Substitutions in an antibody Fv against a ribonuclease P protein

A helix tyrosine surrounded by arginines stood out in the site on the target, the ribonuclease P protein component from Terriglobia. Nothing here was measured: every structure and every effect on binding was predicted.

Target sequence: MTKERFVTQNCKPSAANPDYSFPKQFRLLRSGDFRRVYRDGMRVSGPLFLAFCCRRAEDGPPRAGITVPRSLGKAVIRNRIKRRMREAIRHEIRALAPGWDVVFNPRAAVLTAPFERLRREVRRVFERCNASSSES

Starting Fv: VH: QVQLVQSGAEVKKPGASVKVSCKASGYTFTNYPMEWVRQAPRQGLEWMGEIQTDLGYTRLNQKFKDRVTMTRDTSTSTVYMELSSLRSEDTAVYYCARYTNYYPMAYWGQGTLVTVSS VL: DIVMTQTPLSLSVTPGQPASISCRSSQSLDVDPNYTLLYWYLHKPGQPPQLLIYEASRRASGVPDRFSGSGSGTDFTLKISRVEAEDVGVYYCMQGLLDPNTFGGGTKVEIK

Structure prediction before any mutation:
């Protein structure tokens, strides 16, 4: 039985085939980073989620995290919300400027919102972060 | 200075509608949502909903969803709350309120008394 | 809807004495172990409501340090270490976790 192997070729993203992957470098994963973002981050309230936006001291790629409150429902419901949020974030994360950490707290409306609306609301948060940097 | 200035007191009959305005100044209007909260006489505070001033989307308390409309005019930096099919229970002071970067409902309008009497 | 229950309904306090107000939610208000969407407001006579405490324990700008908030999950407390005449009014807890946002029924604080 062979391990997965992949043929190497010219596999670079193009304008007609955007890269929507969500690799670990774009994910906020450590509990200490979540605590810092909650403590210090600018709150951006919207119809689908509350977001916390924090510019970190060190350079690096933009990062996003998701916290789905237990009170939103049972695990099946919370996992659906988290999956929809992650999908929207992975489409939009590259629009967020370097050095930003953003944590999303989804609302129940994420379950039923049209995906294009969810993406637009995520993009709006990122644009708000970007505009905040240029005004300083 | 952040300021939220609301329209004046109103007296209405049951079944009518009321539209309360909240004019904002001292900040970038589209950067912050606006909340609406009311208080009936000898009652507690009641959250009515929130409008995103940039795109106009709302989060509404289901209690009012069929009777409340929230809109905004970005050219005048003004938010509107319209409550229809008024009942005597809707007699209250109505407040607009705004987030800071760190917490909700930190800046409040002066309040608008709406009296519904037959 | 998350039900917010405050006790007591009213307090009559001698100036300079402490006051304690309890708020209980029907569901946990924690987003995660380090972050809780519970707020305290003071509504003084003739004024709009004023935010005192955000996120269970953090004082809003300009709020005196005699005000402190504590708690997590479903049980929260607002304490005033030394009540002053200017502290008269109705105190409300509020949850910001689920729509609709909901307030407690209020606790009226008066000076004796």

Numbering is sequential along each chain rather than by an antibody scheme. Binder residues are marked VH or VL, and unmarked residues belong to the target. Each candidate was made from and compared with the working design, the best up to that point.

1. VL R58K, in CDR-L2, was computed to be strongly unfavorable. The arginine had hydrogen-bonded to the backbone of R39, despite the like charge of R43 nearby. Lysine may have been too short to make that bond, but the candidate could not be placed reliably on the target.

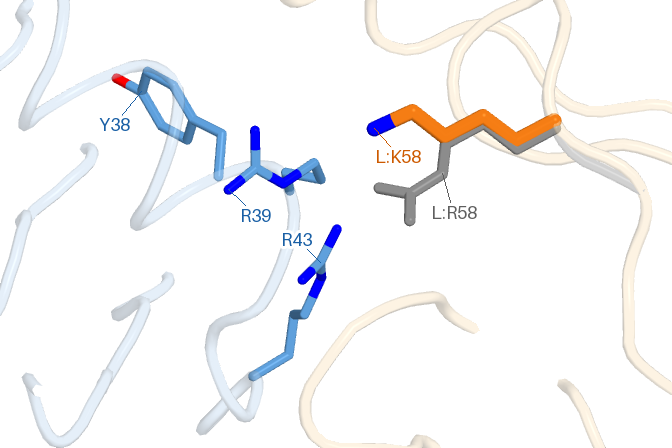
VL R58K laid onto the earlier pose, with the old side chain gray, the new one orange, and target Y38, R39 and R43 blue. Dashes in these pictures mark polar contacts in a single prediction; the discussion ignores those that don't recur across predictions.

2. For VH Y102K, in CDR-H3, the predicted effect was positive, and this became the working design. Tyrosine had rested on G41, whereas lysine only grazed R43. That arginine gained a hydrogen bond from VL Y39, lost its salt bridge to VL E55 and no longer lay near VL R58. The benefit may have come from this rearrangement or from placing positive charge near D40.

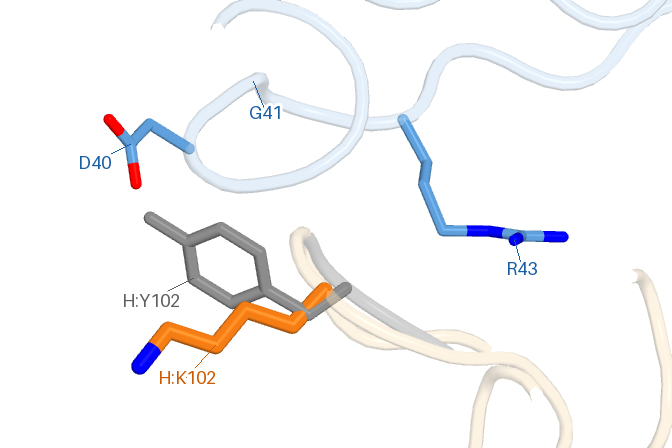
VH Y102K with target D40, G41 and R43.

3. VL V31E, in CDR-L1, had a large negative predicted effect. Valine had packed against T67. Glutamate lay instead on P69 and R70, bonding to the R70 backbone, and the backbone hydrogen bond between VL S28 and S71 disappeared. A compact nonpolar side chain probably seated this loop better.

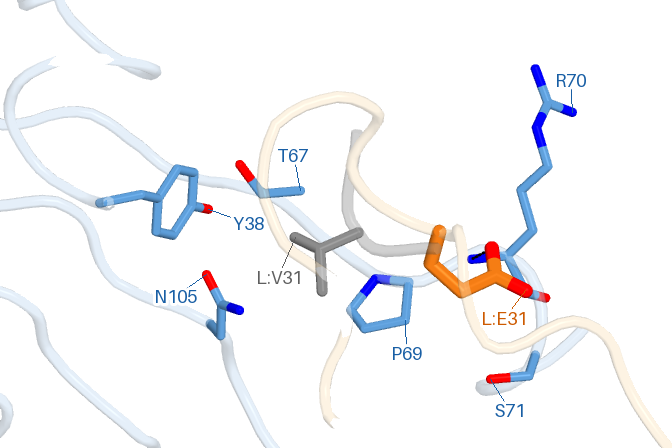
VL V31E with target Y38, T67, P69, R70, S71 and N105.

4. Reversing the charge with VH K102E was computed to be highly unfavorable. Glutamate brushed R43 just as lysine had, so the contacts did not explain the loss. Repulsion from D40 was one possibility.

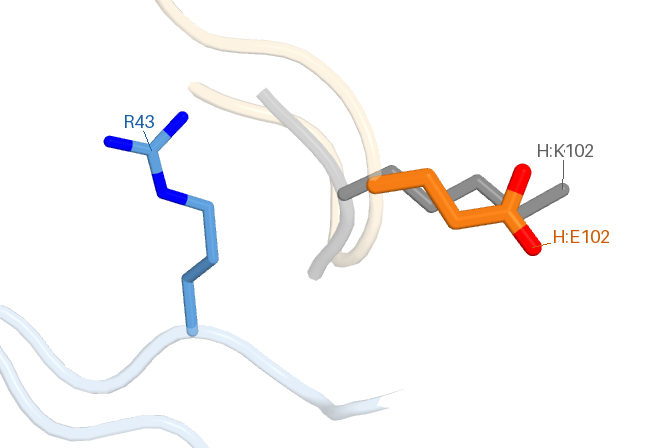
VH K102E with target R43.

5. The predicted effect of VH E50H, in CDR-H2, was strongly negative. Glutamate had hydrogen-bonded to S45 on a target strand, and histidine gave no dependable model of the complex. The carboxylate's reach and ability to accept hydrogen bonds may have been hard to replace.

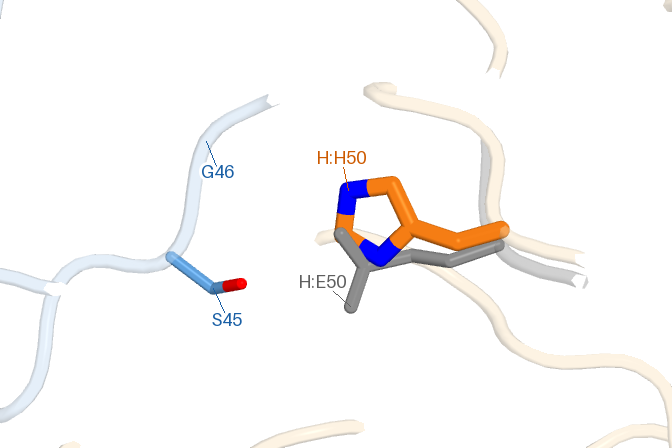
VH E50H laid onto the earlier pose, with target S45 and G46.

6. VL D32N, in CDR-L1, was computed to be about neutral and was not kept. Aspartate had packed against Y38, while asparagine made only glancing contact with Y38 and T67. The negative charge appeared dispensable here.

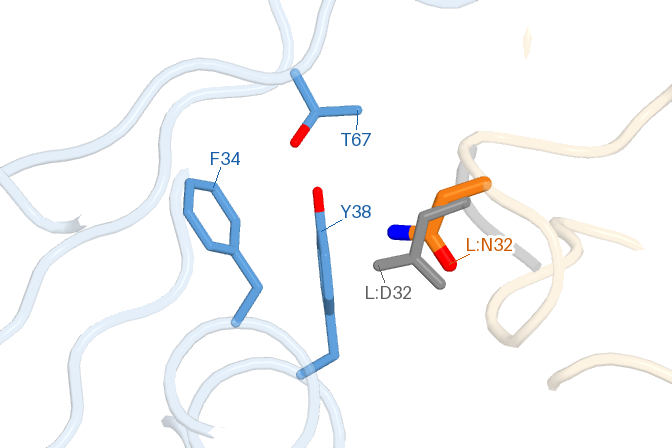
VL D32N with target F34, Y38 and T67.

7. VH N31W, in CDR-H1, left the prediction essentially unchanged and was not carried forward. Both residues lay against R128 and made a backbone hydrogen bond with it, and elsewhere VL V31 gained contact with P69. A bond through the backbone plausibly made the side chain less important.

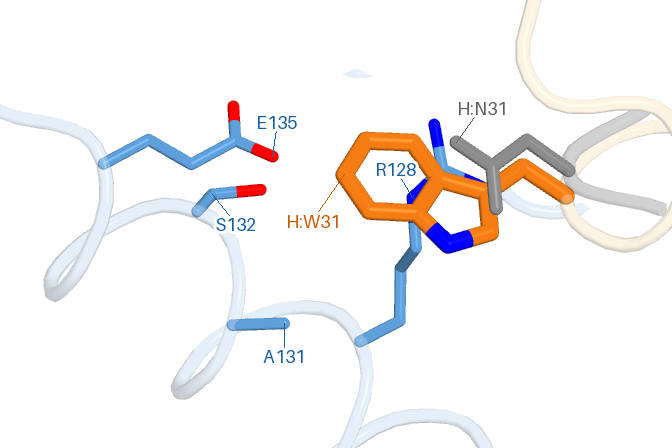
VH N31W with target R128, A131, S132 and E135.

8. In CDR-L3, VL L97F was computed to be strongly unfavorable. Phenylalanine packed against P69 as leucine had, but VL S28 lost its backbone bond with S71. The larger, rigid ring may have disturbed the neighboring CDR-L1.

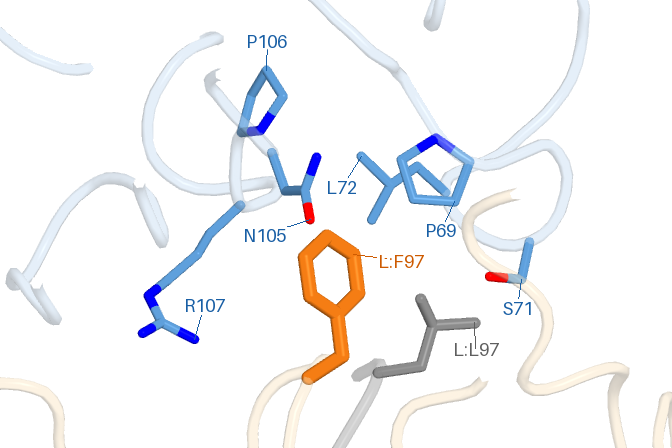
VL L97F with target P69, S71, L72, N105, P106 and R107.

9. At the same position, VL L97S had a negative predicted effect. Serine traded the P69 packing for backbone and side-chain hydrogen bonds with S71. VL N34 and VL Y35 gained bonds to R35 and R43, respectively, but VL S28 lost its bond with S71 and VL L98 came away from L72. The new polar contacts apparently did not repay the loss of leucine's nonpolar fit.

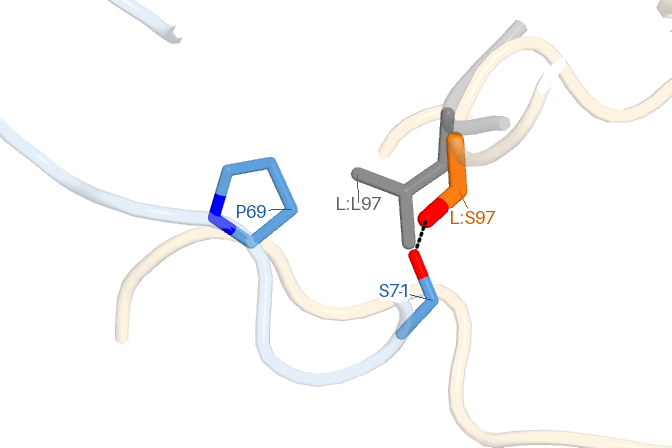
VL L97S with target P69 and S71.

10. VL Y35A, in CDR-L1, was computed to be unfavorable by a wide margin. Tyrosine had spanned Y38 and F52, while alanine reached only Y38. VH Q52 left E121 and R124 for the S45 backbone, VH P104 met R43, and VL D32 gained a backbone bond with T67. Uncovering F52 was a likely cost.

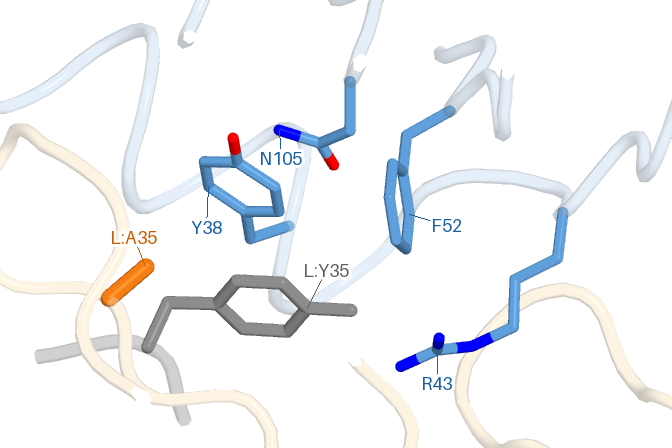
VL Y35A with target Y38, R43, F52 and N105.

11. With VH R59Y, in CDR-H2, the predicted effect was sharply negative. Arginine had lain against P47 and R107 despite sharing the latter's charge. The candidate's placement was too uncertain to assign contacts, though a stiff ring may have fitted poorly where a flexible chain had been.

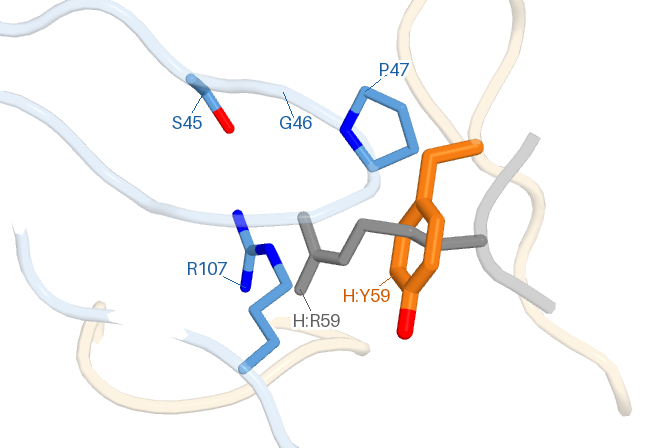
VH R59Y with target S45, G46, P47 and R107.

12. VL Y35L was computed to be favorable and joined VH Y102K in the working design. Leucine kept the packing against both Y38 and F52, while VH P104 gained contact with R43, and VL V31 with P69 and N105. Unlike alanine, leucine covered the aromatic pair, and being shorter than tyrosine it may have let the loops settle closer.

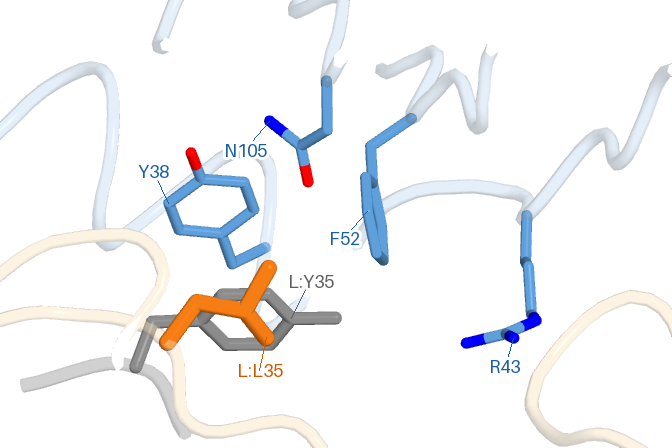
VL Y35L with target Y38, R43, F52 and N105.

13. VH R59M had a large negative predicted effect. Methionine preserved the packing against P47 and R107 and removed the like-charge pairing. Elsewhere, R43 lost VH P104 and VL Y39 and returned to VL E55 and VL R58, while VL N34 lost a hydrogen bond to S31. Together with the tyrosine result, this suggested that arginine helped orient the whole Fv, although its local contacts did not show how.

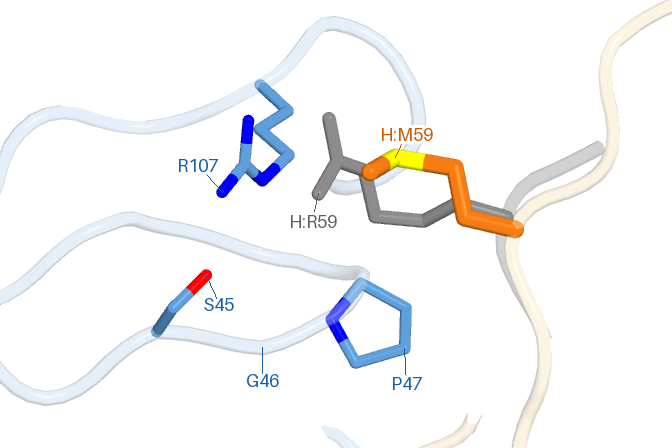
VH R59M with target S45, G46, P47 and R107.

14. The CDR-L3 substitution VL L98Y was computed to be unfavorable. Leucine had touched both S71 and L72, whereas tyrosine packed and hydrogen-bonded with S71 alone. Also lost were the contacts of VH Y57 with P47, VL S28 with S71 and VL N34 with S31. The leucine pairing seemed more useful than the added bond.

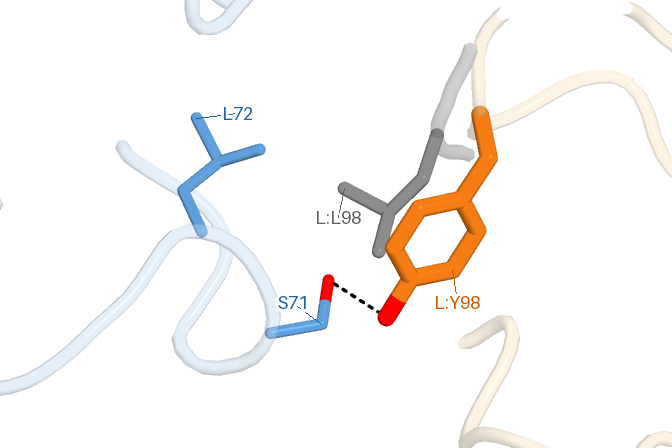
VL L98Y with target S71 and L72.

15. VH T30R, in CDR-H1, made no appreciable predicted difference and was not retained. Threonine had no consistent target contact, and arginine merely brought its charge near R124. At this peripheral position, solvent may have softened the repulsion.

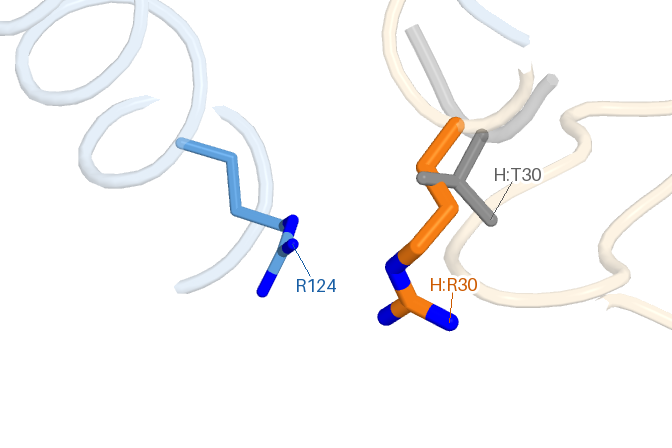
VH T30R with target R124.

16. For VH K102D, the predicted effect was strongly negative. In the current working design, lysine hydrogen-bonded to the backbone of R39 and D40, at the end of a helix. Aspartate yielded no trustworthy complex. Like glutamate, it could not donate those bonds, and its charge probably suited the carbonyls and D40 poorly.

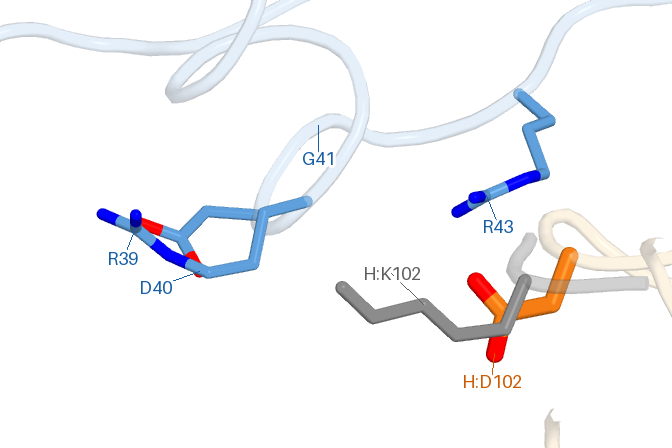
VH K102D with target R39, D40, G41 and R43.

The best design overall was candidate 12, carrying VH Y102K and VL Y35L. It was computed to be far more favorable than the start, and its interface was predicted with confidence.

Final Fv: VH: QVQLVQSGAEVKKPGASVKVSCKASGYTFTNYPMEWVRQAPRQGLEWMGEIQTDLGYTRLNQKFKDRVTMTRDTSTSTVYMELSSLRSEDTAVYYCARYTNKYPMAYWGQGTLVTVSS VL: DIVMTQTPLSLSVTPGQPASISCRSSQSLDVDPNLTLLYWYLHKPGQPPQLLIYEASRRASGVPDRFSGSGSGTDFTLKISRVEAEDVGVYYCMQGLLDPNTFGGGTKVEIK

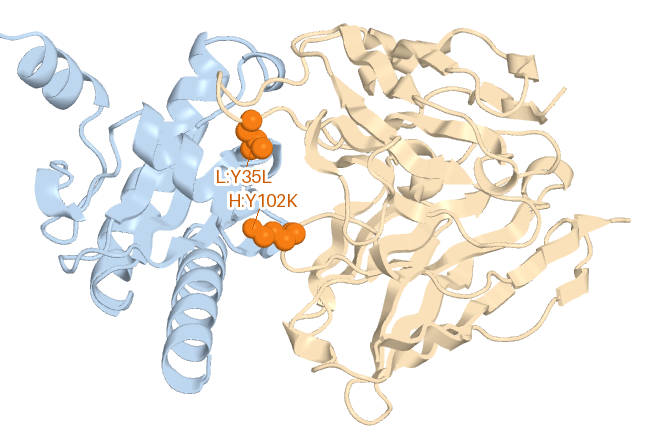
The final complex, with the target pale blue, the binder pale orange, and the VH K102 and VL L35 side chains as orange spheres.

Against this target, the predictions favored moderately sized aliphatic side chains on the light chain: VL L35 across Y38 and F52, VL V31 against T67, P69 and N105, VL L97 on P69, and VL L98 on S71 and L72. Aromatic rings fared worse at all three leucine positions. So did the smaller or more polar replacements tried in this group, even when they added hydrogen bonds.

Among charged residues, the predictions favored VH K102 and VL R58 as donors to the backbone around R39, VH E50 as a partner for S45, and VH R59 against P47 and R107. VH T30, VH N31 and VL D32 each tolerated the one substitution tried. Although the site was rich in arginine, the predictions argued against adding acids at VH 102 or VL 31, and against replacing either binder arginine simply because a like charge lay nearby.